The target is an Rv3235 family protein from Rhodococcus.

Target sequence: MLRRPRKTPHNGTSPSTGFTHAPEPRLVGADIFWNRSLRLVLETVDRRRNPRQLKGVLTPSALEVVARLYTSDFSARKLGGAAVHRTHLQAVSESTAEVCATYTRGTQTFAVAGRIDHTDETGWTVTALHVV

Starting nanobody, numbered sequentially rather than by an antibody scheme: EVQLLESGGGLVQPGGSLRLSCAASGFTFSGGFMSWVRQAPGKGPEWVSAIRLRSGFTDYADSVKGRFTISRDNSKNTLYLQMNSLRAEDTAVYYCAKFIFSSGSSRYYRGQGTLVTVSS

The two are predicted to dock like this:
Amino acid sequence: MLRRPRKTPHNGTSPSTGFTHAPEPRLVGADIFWNRSLRLVLETVDRRRNPRQLKGVLTPSALEVVARLYTSDFSARKLGGAAVHRTHLQAVSESTAEVCATYTRGTQTFAVAGRIDHTDETGWTVTALHVV
Amino acid sequence: EVQLLESGGGLVQPGGSLRLSCAASGFTFSGGFMSWVRQAPGKGPEWVSAIRLRSGFTDYADSVKGRFTISRDNSKNTLYLQMNSLRAEDTAVYYCAKFIFSSGSSRYYRGQGTLVTVSS
């Protein structure tokens, strides 16, 4: 969990004794969505899931990144299936987060970076993605 | 224009130490994650470490944990990797990387890299 900002009125008077440092901005459901989406992405890169099943979870541009890996001779598959190691999320606003994750194949560690956005029309979606 | 410039690589004996630097420009050095990625000759890229620029929270690949330390100085727009107890398998070109998001597009940036050679 990433740390979030707080409030502070400041002037020539003493701060309130009840002043607390506000926590980091929180995104409702973003971490759950990212963890689920990441699993779907890695399953697809490993050819255990059809890219069509990611429609609506990824935007067309993000989906194209995954689809290219799905069709390519992605040599890292030979190292074994992807296993999620850690996920990270940083809120940019109440509707946008920068996301990343690490995953392993055998003894090697790899990374994914991306962006997720929320709208009332779509809910959360993955809007940008880069698989290292 | 975003630029990332790695430095500090070189030839070192096993067990030795090096400190890598990454000078960054062209973006606000205050948010998101920066990372180190390495690529050994003839192999694909491998993630090494990342740091959340605002909080300083760090994470490491198991292969380097306890030996490498990522850090940054936000006032100098600089990312660092302290590498101790170096081994032959650490030989690689090391890149710093940043994923930068903008309205309508997102870009992954990495520098030209700096070569670390650990002679057996």

All structures and changes in binding described here are computational predictions, with no measurement to confirm them.

Substituting S to N at position 55 and F to Y at position 57, both in CDR2, gives a design that outperforms the starting nanobody in silico. Binder residue 55 has no stable target contact before or after, and Y57 rests against target H88 as the phenylalanine does. The contacts therefore do not explain the gain, and neither substitution can be credited alone. Both are carried forward into the parent sequence, the best design so far.

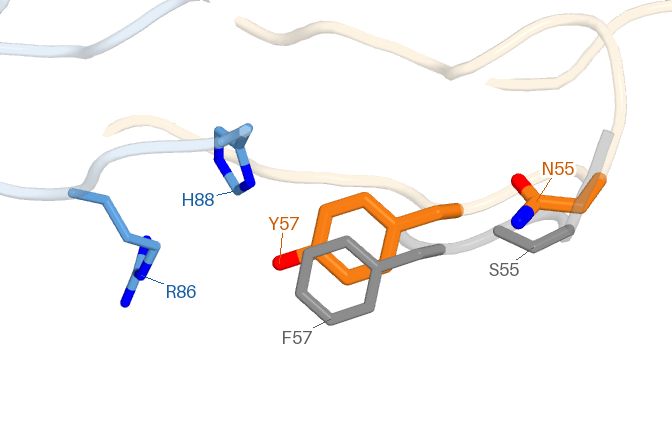
S to N at position 55 and F to Y at position 57, with old side chains in gray, new ones in orange, and target R86 and H88 in blue. Here and below, any dashes link polar atoms that lie close in one sampled model; a bond that most other predictions lack is treated as absent in the text.

With S to L at position 102 and Y to H at position 108, both in CDR3, the design underperforms the parent sequence in silico. In the parent, binder S102 grazes target R115 and binder Y108 lies against target H130. The variant cannot be placed reliably on the target, so its contacts are unknown and the loss cannot be traced to either substitution. Both are discarded.

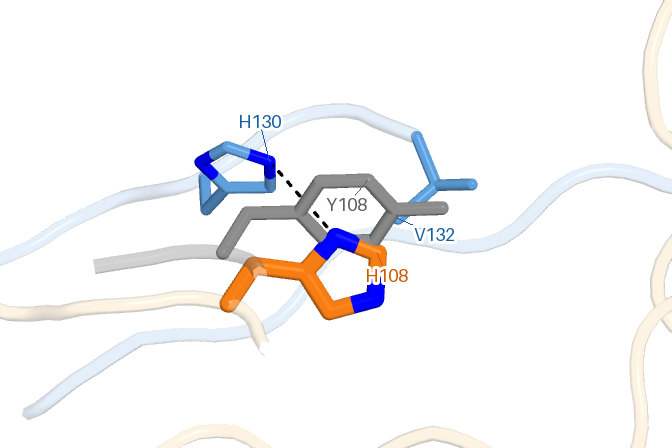
Y to H at position 108, shown with target H130 and V132.

A design carrying R to M at position 52, in CDR2, outperforms the parent sequence in silico by a wide margin. The arginine contacts target Q90, whereas the methionine lies against H88, Q90 and E98 on the target's strands. The binder also shifts: its G32 backbone forms a hydrogen bond to target E98, and its F33 gains contact with target E98 and A113. Framework W47 loses a backbone hydrogen bond to target T109 and contact with target F110, while binder K65 moves away from the like-charged target R86.

A flexible, uncharged side chain probably fits this surface better than arginine, whose charge is costly to bury. The substitution is responsible for the gain, although part of its effect may come through the new pose. M52 joins the parent sequence.

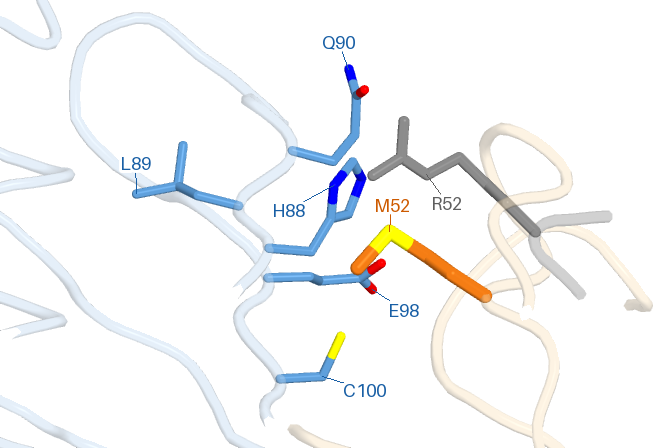
R to M at position 52, shown with target H88, L89, Q90, E98 and C100.

Changing Y to R at position 108 in CDR3 leaves the design level with the parent sequence in silico. Arginine preserves the contact with target H130, suggesting that an aromatic ring is not required there. Binder W47 gains contact with target V132, but binder Y57 loses its hydrogen bond and packing with target R86, and binder K65 again approaches that positive charge. These changes may offset one another, and the parent is retained.

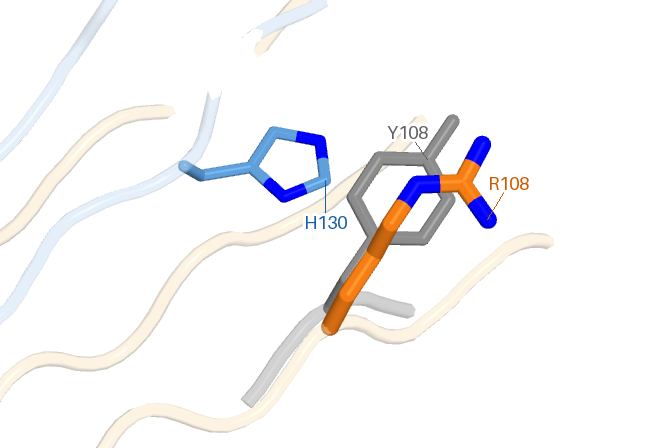
Y to R at position 108, shown with target H130.

The design with S to K at position 30, in CDR1, performs on a par with the parent sequence in silico. Neither side chain engages the target consistently, which probably explains why the added length and charge matter little. The substitution is not kept.

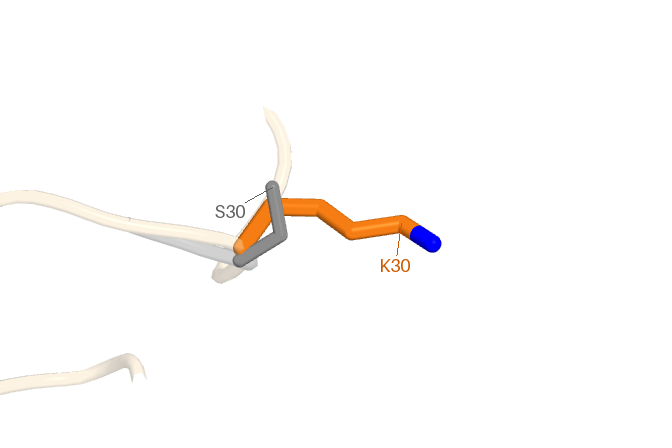
S to K at position 30, with no target residue near enough to be drawn.

Combining F to Y at position 33 in CDR1 with Y to S at position 108 in CDR3 yields a design that outperforms the parent sequence in silico. Binder F33 contacts target E98, V99, C100 and A113, of which Y33 keeps C100 and A113. The small S108 only brushes target H130. Meanwhile, binder M52 trades target Q90 for V99 and C100, binder W47 reaches target V132, and the backbone of binder G104 loses its hydrogen bond to target S61.

The benefit may come from this rearranged nonpolar packing, but the contributions of the two substitutions cannot be separated. Both enter the parent sequence.

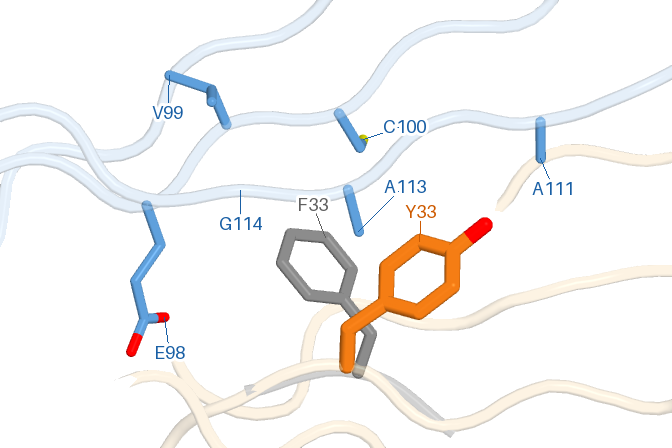
F to Y at position 33, shown with target E98, V99, C100, A111, A113 and G114.

When N to S at position 55 in CDR2 is paired with F to L at position 99 in CDR3, the design roughly matches the parent sequence in silico. Binder N55 by now forms hydrogen bonds to target H88 and Q90; serine keeps the bond to H88 and still touches Q90. Binder L99 retains target H130 but lacks the phenylalanine's contact with V132. The backbone bond from binder G104 to target S61 returns, while binder E46 parts from target Q108. Smaller side chains of similar character appear tolerated, but neither is adopted.

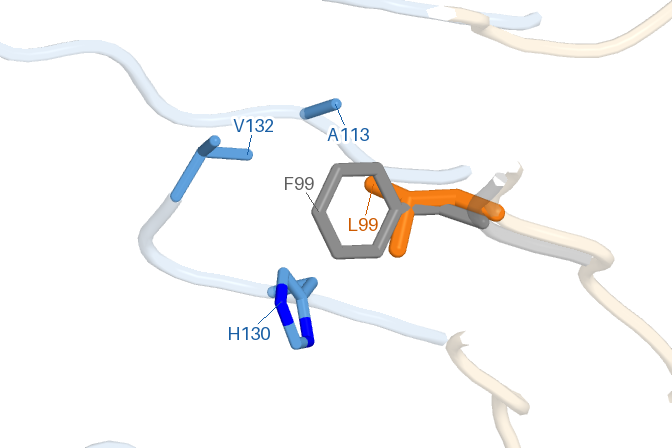
F to L at position 99, shown with target A113, H130 and V132.

A design with Y to V at position 33 in CDR1 and G to N at position 104 in CDR3 underperforms the parent sequence in silico. Valine keeps the contact with target A113 but no longer reaches C100. Binder G104 lightly touches target S61 and T127, and asparagine grazes only S61. The hydrogen bond from binder D59 to target T102 also disappears. Loss of the ring over target C100 is a plausible cause, although replacing a flexible glycine could also strain CDR3. The parent stands.

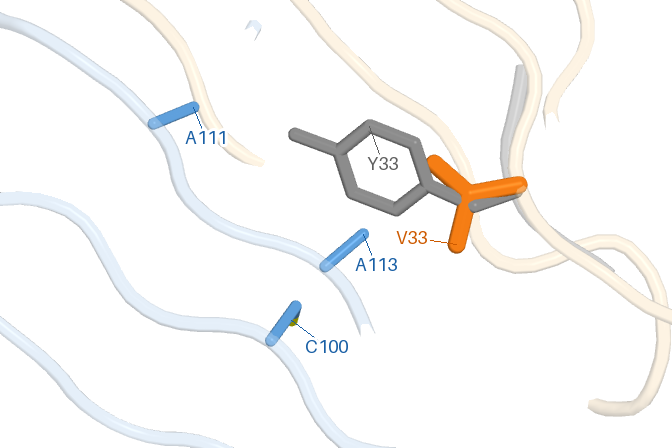
Y to V at position 33, shown with target C100, A111 and A113.

With D to E at position 59 in CDR2 and F to K at position 99 in CDR3, the design underperforms the parent sequence in silico by a large margin. Binder E59 still lies against target R86 and T102 and forms a salt bridge with R86, but lacks the aspartate's hydrogen bond to T102. Binder K99 keeps target H130 and loses V132. In addition, binder A61 separates from target T109, and binder F101 from target A113 and G114.

Leucine at position 99 also gives up V132 without an evident penalty, so that loss is unlikely to be the whole explanation. A charge at a largely nonpolar site may be the problem, though the longer acid at position 59 may contribute. Neither substitution is retained.

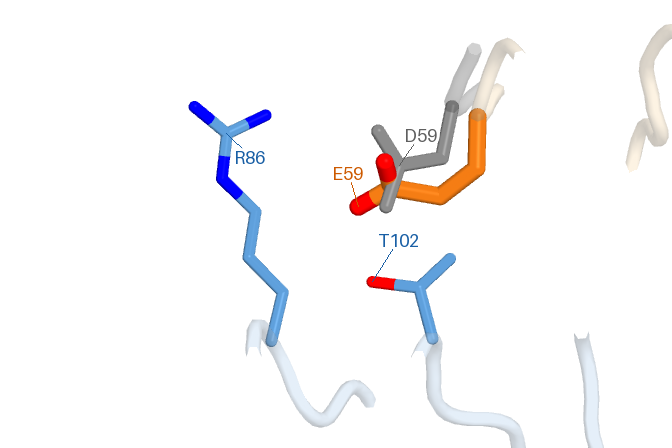
D to E at position 59, shown with target R86 and T102.

Substituting G to T at position 31 in CDR1 makes no appreciable difference in silico relative to the parent sequence. The glycine skims target E98, whereas threonine has no persistent contact, and the backbone of binder G104 regains its hydrogen bond to target S61. Position 31 appears peripheral, and the glycine stays.

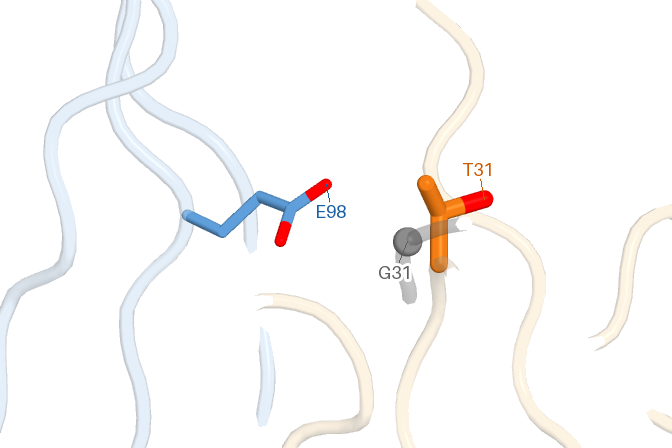
G to T at position 31, shown with target E98.

The CDR3 design with S to Q at position 103 and G to Q at position 104 is comparable to the parent sequence in silico. Binder Q103 replaces marginal contacts with target R115 and T127 by a hydrogen bond to target D117. Binder Q104 loses the glycine's slight contact with target S61 and T127. A hydrogen bond at the edge of an interface competes with water, which may explain the lack of benefit. The parent is unchanged.

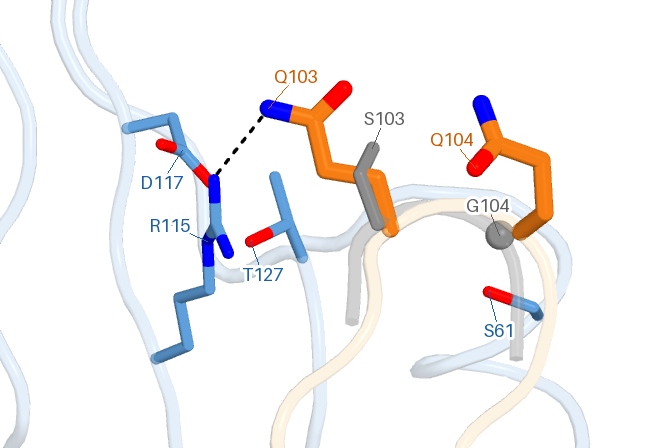
S to Q at position 103 and G to Q at position 104, shown with target S61, R115, D117 and T127.

Pairing G to S at position 31 in CDR1 with N to S at position 55 in CDR2 produces a design that performs like the parent sequence in silico. Binder S31 grazes target E98 just as glycine does. Binder S55 again keeps the hydrogen bond to target H88 and the packing against Q90, which suggests that the asparagine's hydrogen bond to Q90 is dispensable. Neither substitution is carried forward.

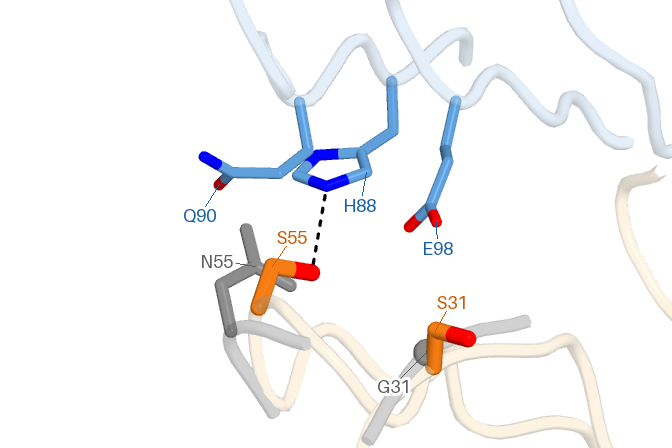
G to S at position 31 and N to S at position 55, shown with target H88, Q90 and E98.

A CDR2 design with Y to S at position 57 and D to K at position 59 greatly underperforms the parent sequence in silico. In the parent, binder Y57 covers target H88 and C100, while binder D59 sits against target R86 and forms a hydrogen bond to T102. No reliable pose emerges for the variant, so any explanation rests on those original contacts. Serine would remove the aromatic packing, and lysine would bring a positive charge beside target R86. Either could be damaging, and both are rejected.

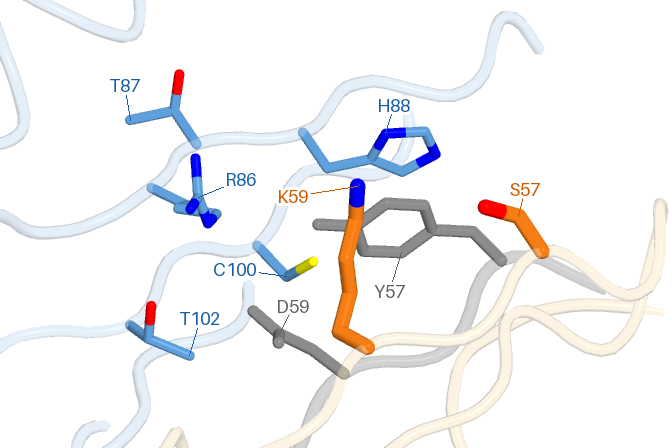
Y to S at position 57 and D to K at position 59, shown with target R86, T87, H88, C100 and T102.

Changing F to D at position 101 and S to G at position 102, both in CDR3, leaves the design about even with the parent sequence in silico. Binder F101 lies across target A113, G114 and R115. Aspartate keeps only R115, with which it forms a salt bridge, and sits near the like-charged target E98. Binder G102 loses the serine's light contacts with target R115, T127 and A128. Binder F99 gains target G114, while framework E46 and A61 lose target Q108 and T109, respectively. The salt bridge may compensate for the reduced packing and the repulsion. The parent is kept.

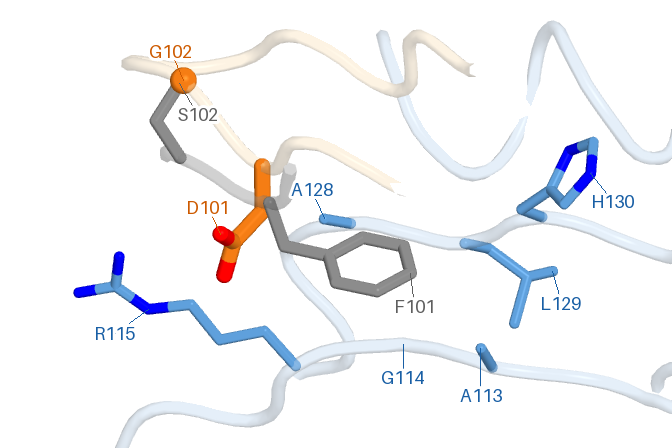
F to D at position 101 and S to G at position 102, shown with target A113, G114, R115, A128, L129 and H130.

With F to N at position 101 and S to R at position 103, both in CDR3, the design neither outperforms nor underperforms the parent sequence in silico. Binder N101 makes only glancing contact with target E98, G114, R115 and A128, while binder R103 settles against target T127, which the serine merely brushes. Binder F99 again reaches target G114, and binder S106 forms a hydrogen bond to the backbone of target L129. The rest of the loop seems able to make up for the missing ring. The substitutions are not adopted.

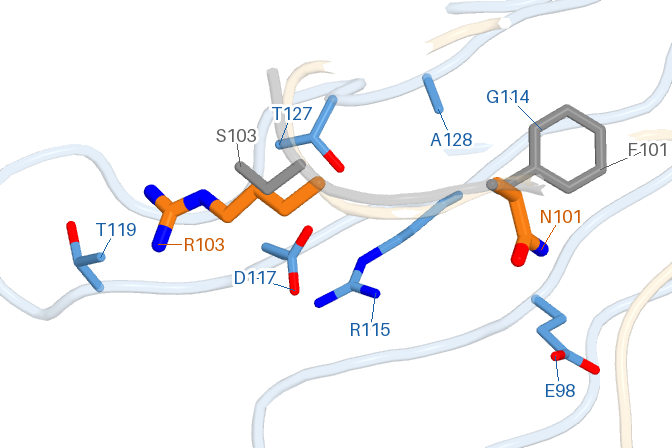
F to N at position 101 and S to R at position 103, shown with target E98, G114, R115, D117, T119, T127 and A128.

The design combining G to K at position 32 in CDR1 with Y to F at position 57 in CDR2 underperforms the parent sequence in silico. Lysine loses the glycine's slight contact with target E98, and binder F57 covers target H88 and C100 as tyrosine does. Binder M52 gains target Q90, binder S108 closes on target H130, and binder S106 bonds to the backbone of target L129. However, binder E46 loses target Q108, and binder D59 loses its hydrogen bond to target T102. The contacts do not settle whether replacing the glycine or removing the hydroxyl is at fault. Both substitutions are dropped.

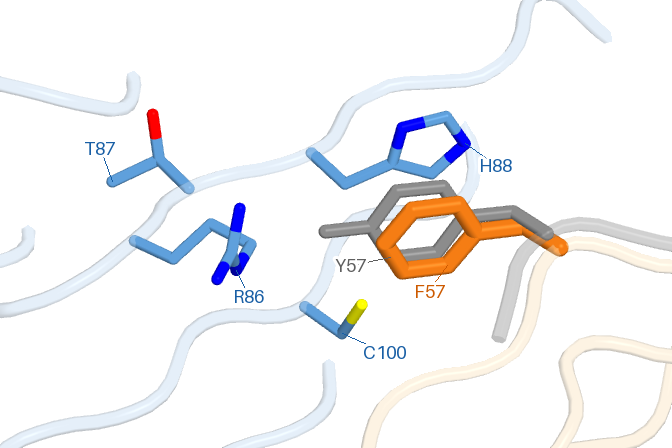
Y to F at position 57, shown with target R86, T87, H88 and C100.

On its own, G to S at position 31 in CDR1 gives a design on a par with the parent sequence in silico. Both residues only skim target E98. Binder F99 gains target G114 and binder S106 bonds to the backbone of target L129, while binder F101 loses target A113 and R115. The result agrees with the other substitutions at position 31, and the parent is retained.

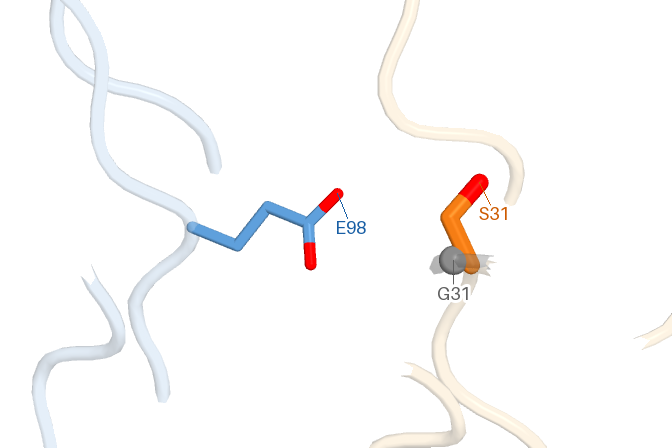
G to S at position 31, shown with target E98.

The best design overall carries F to Y at position 33, R to M at position 52, S to N at position 55, F to Y at position 57 and Y to S at position 108. It far outperforms the starting nanobody in silico, and its interface is predicted with confidence.

Final sequence: EVQLLESGGGLVQPGGSLRLSCAASGFTFSGGYMSWVRQAPGKGPEWVSAIMLRNGYTDYADSVKGRFTISRDNSKNTLYLQMNSLRAEDTAVYYCAKFIFSSGSSRSYRGQGTLVTVSS

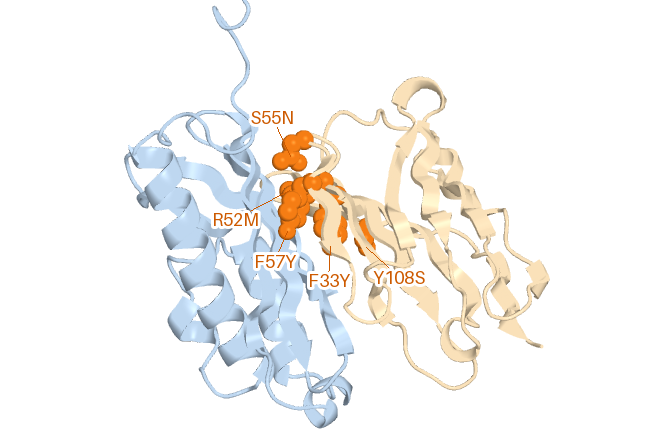
The whole final complex, with the target in pale blue, the binder in pale orange and the side chains that differ from the start as orange spheres.

The predictions favor a binder that covers the target's strands around H88, E98, V99, C100 and A113 with uncharged and aromatic side chains. The clearest preference is for methionine over arginine at binder position 52, the only gain isolated to a single substitution. Tyrosines at binder positions 33 and 57 complete this patch, although their support comes from paired substitutions. Beside them, binder R54 forms a salt bridge with target E98, and either asparagine or serine at position 55 supplies a hydrogen bond to target H88. Aspartate is favored at binder position 59, next to target R86 and T102, and several underperforming designs lack its hydrogen bond to T102.

Framework W47, which is never varied, spans target T102, T109, A111 and V132 in the model. Nearby, target H130 and V132 appear to suit a hydrophobic residue at binder position 99, either phenylalanine or leucine. Binder positions 30, 31, 101 and 103 accept varied side chains with little change in predicted binding, and new polar contacts from CDR3 bring no net gain. The predictions argue against arginine at position 52 and, less certainly because each is tested with another substitution, against lysine at positions 32, 59 or 99, small side chains in place of the rings at positions 33 and 57, and the combination of binder L102 with H108.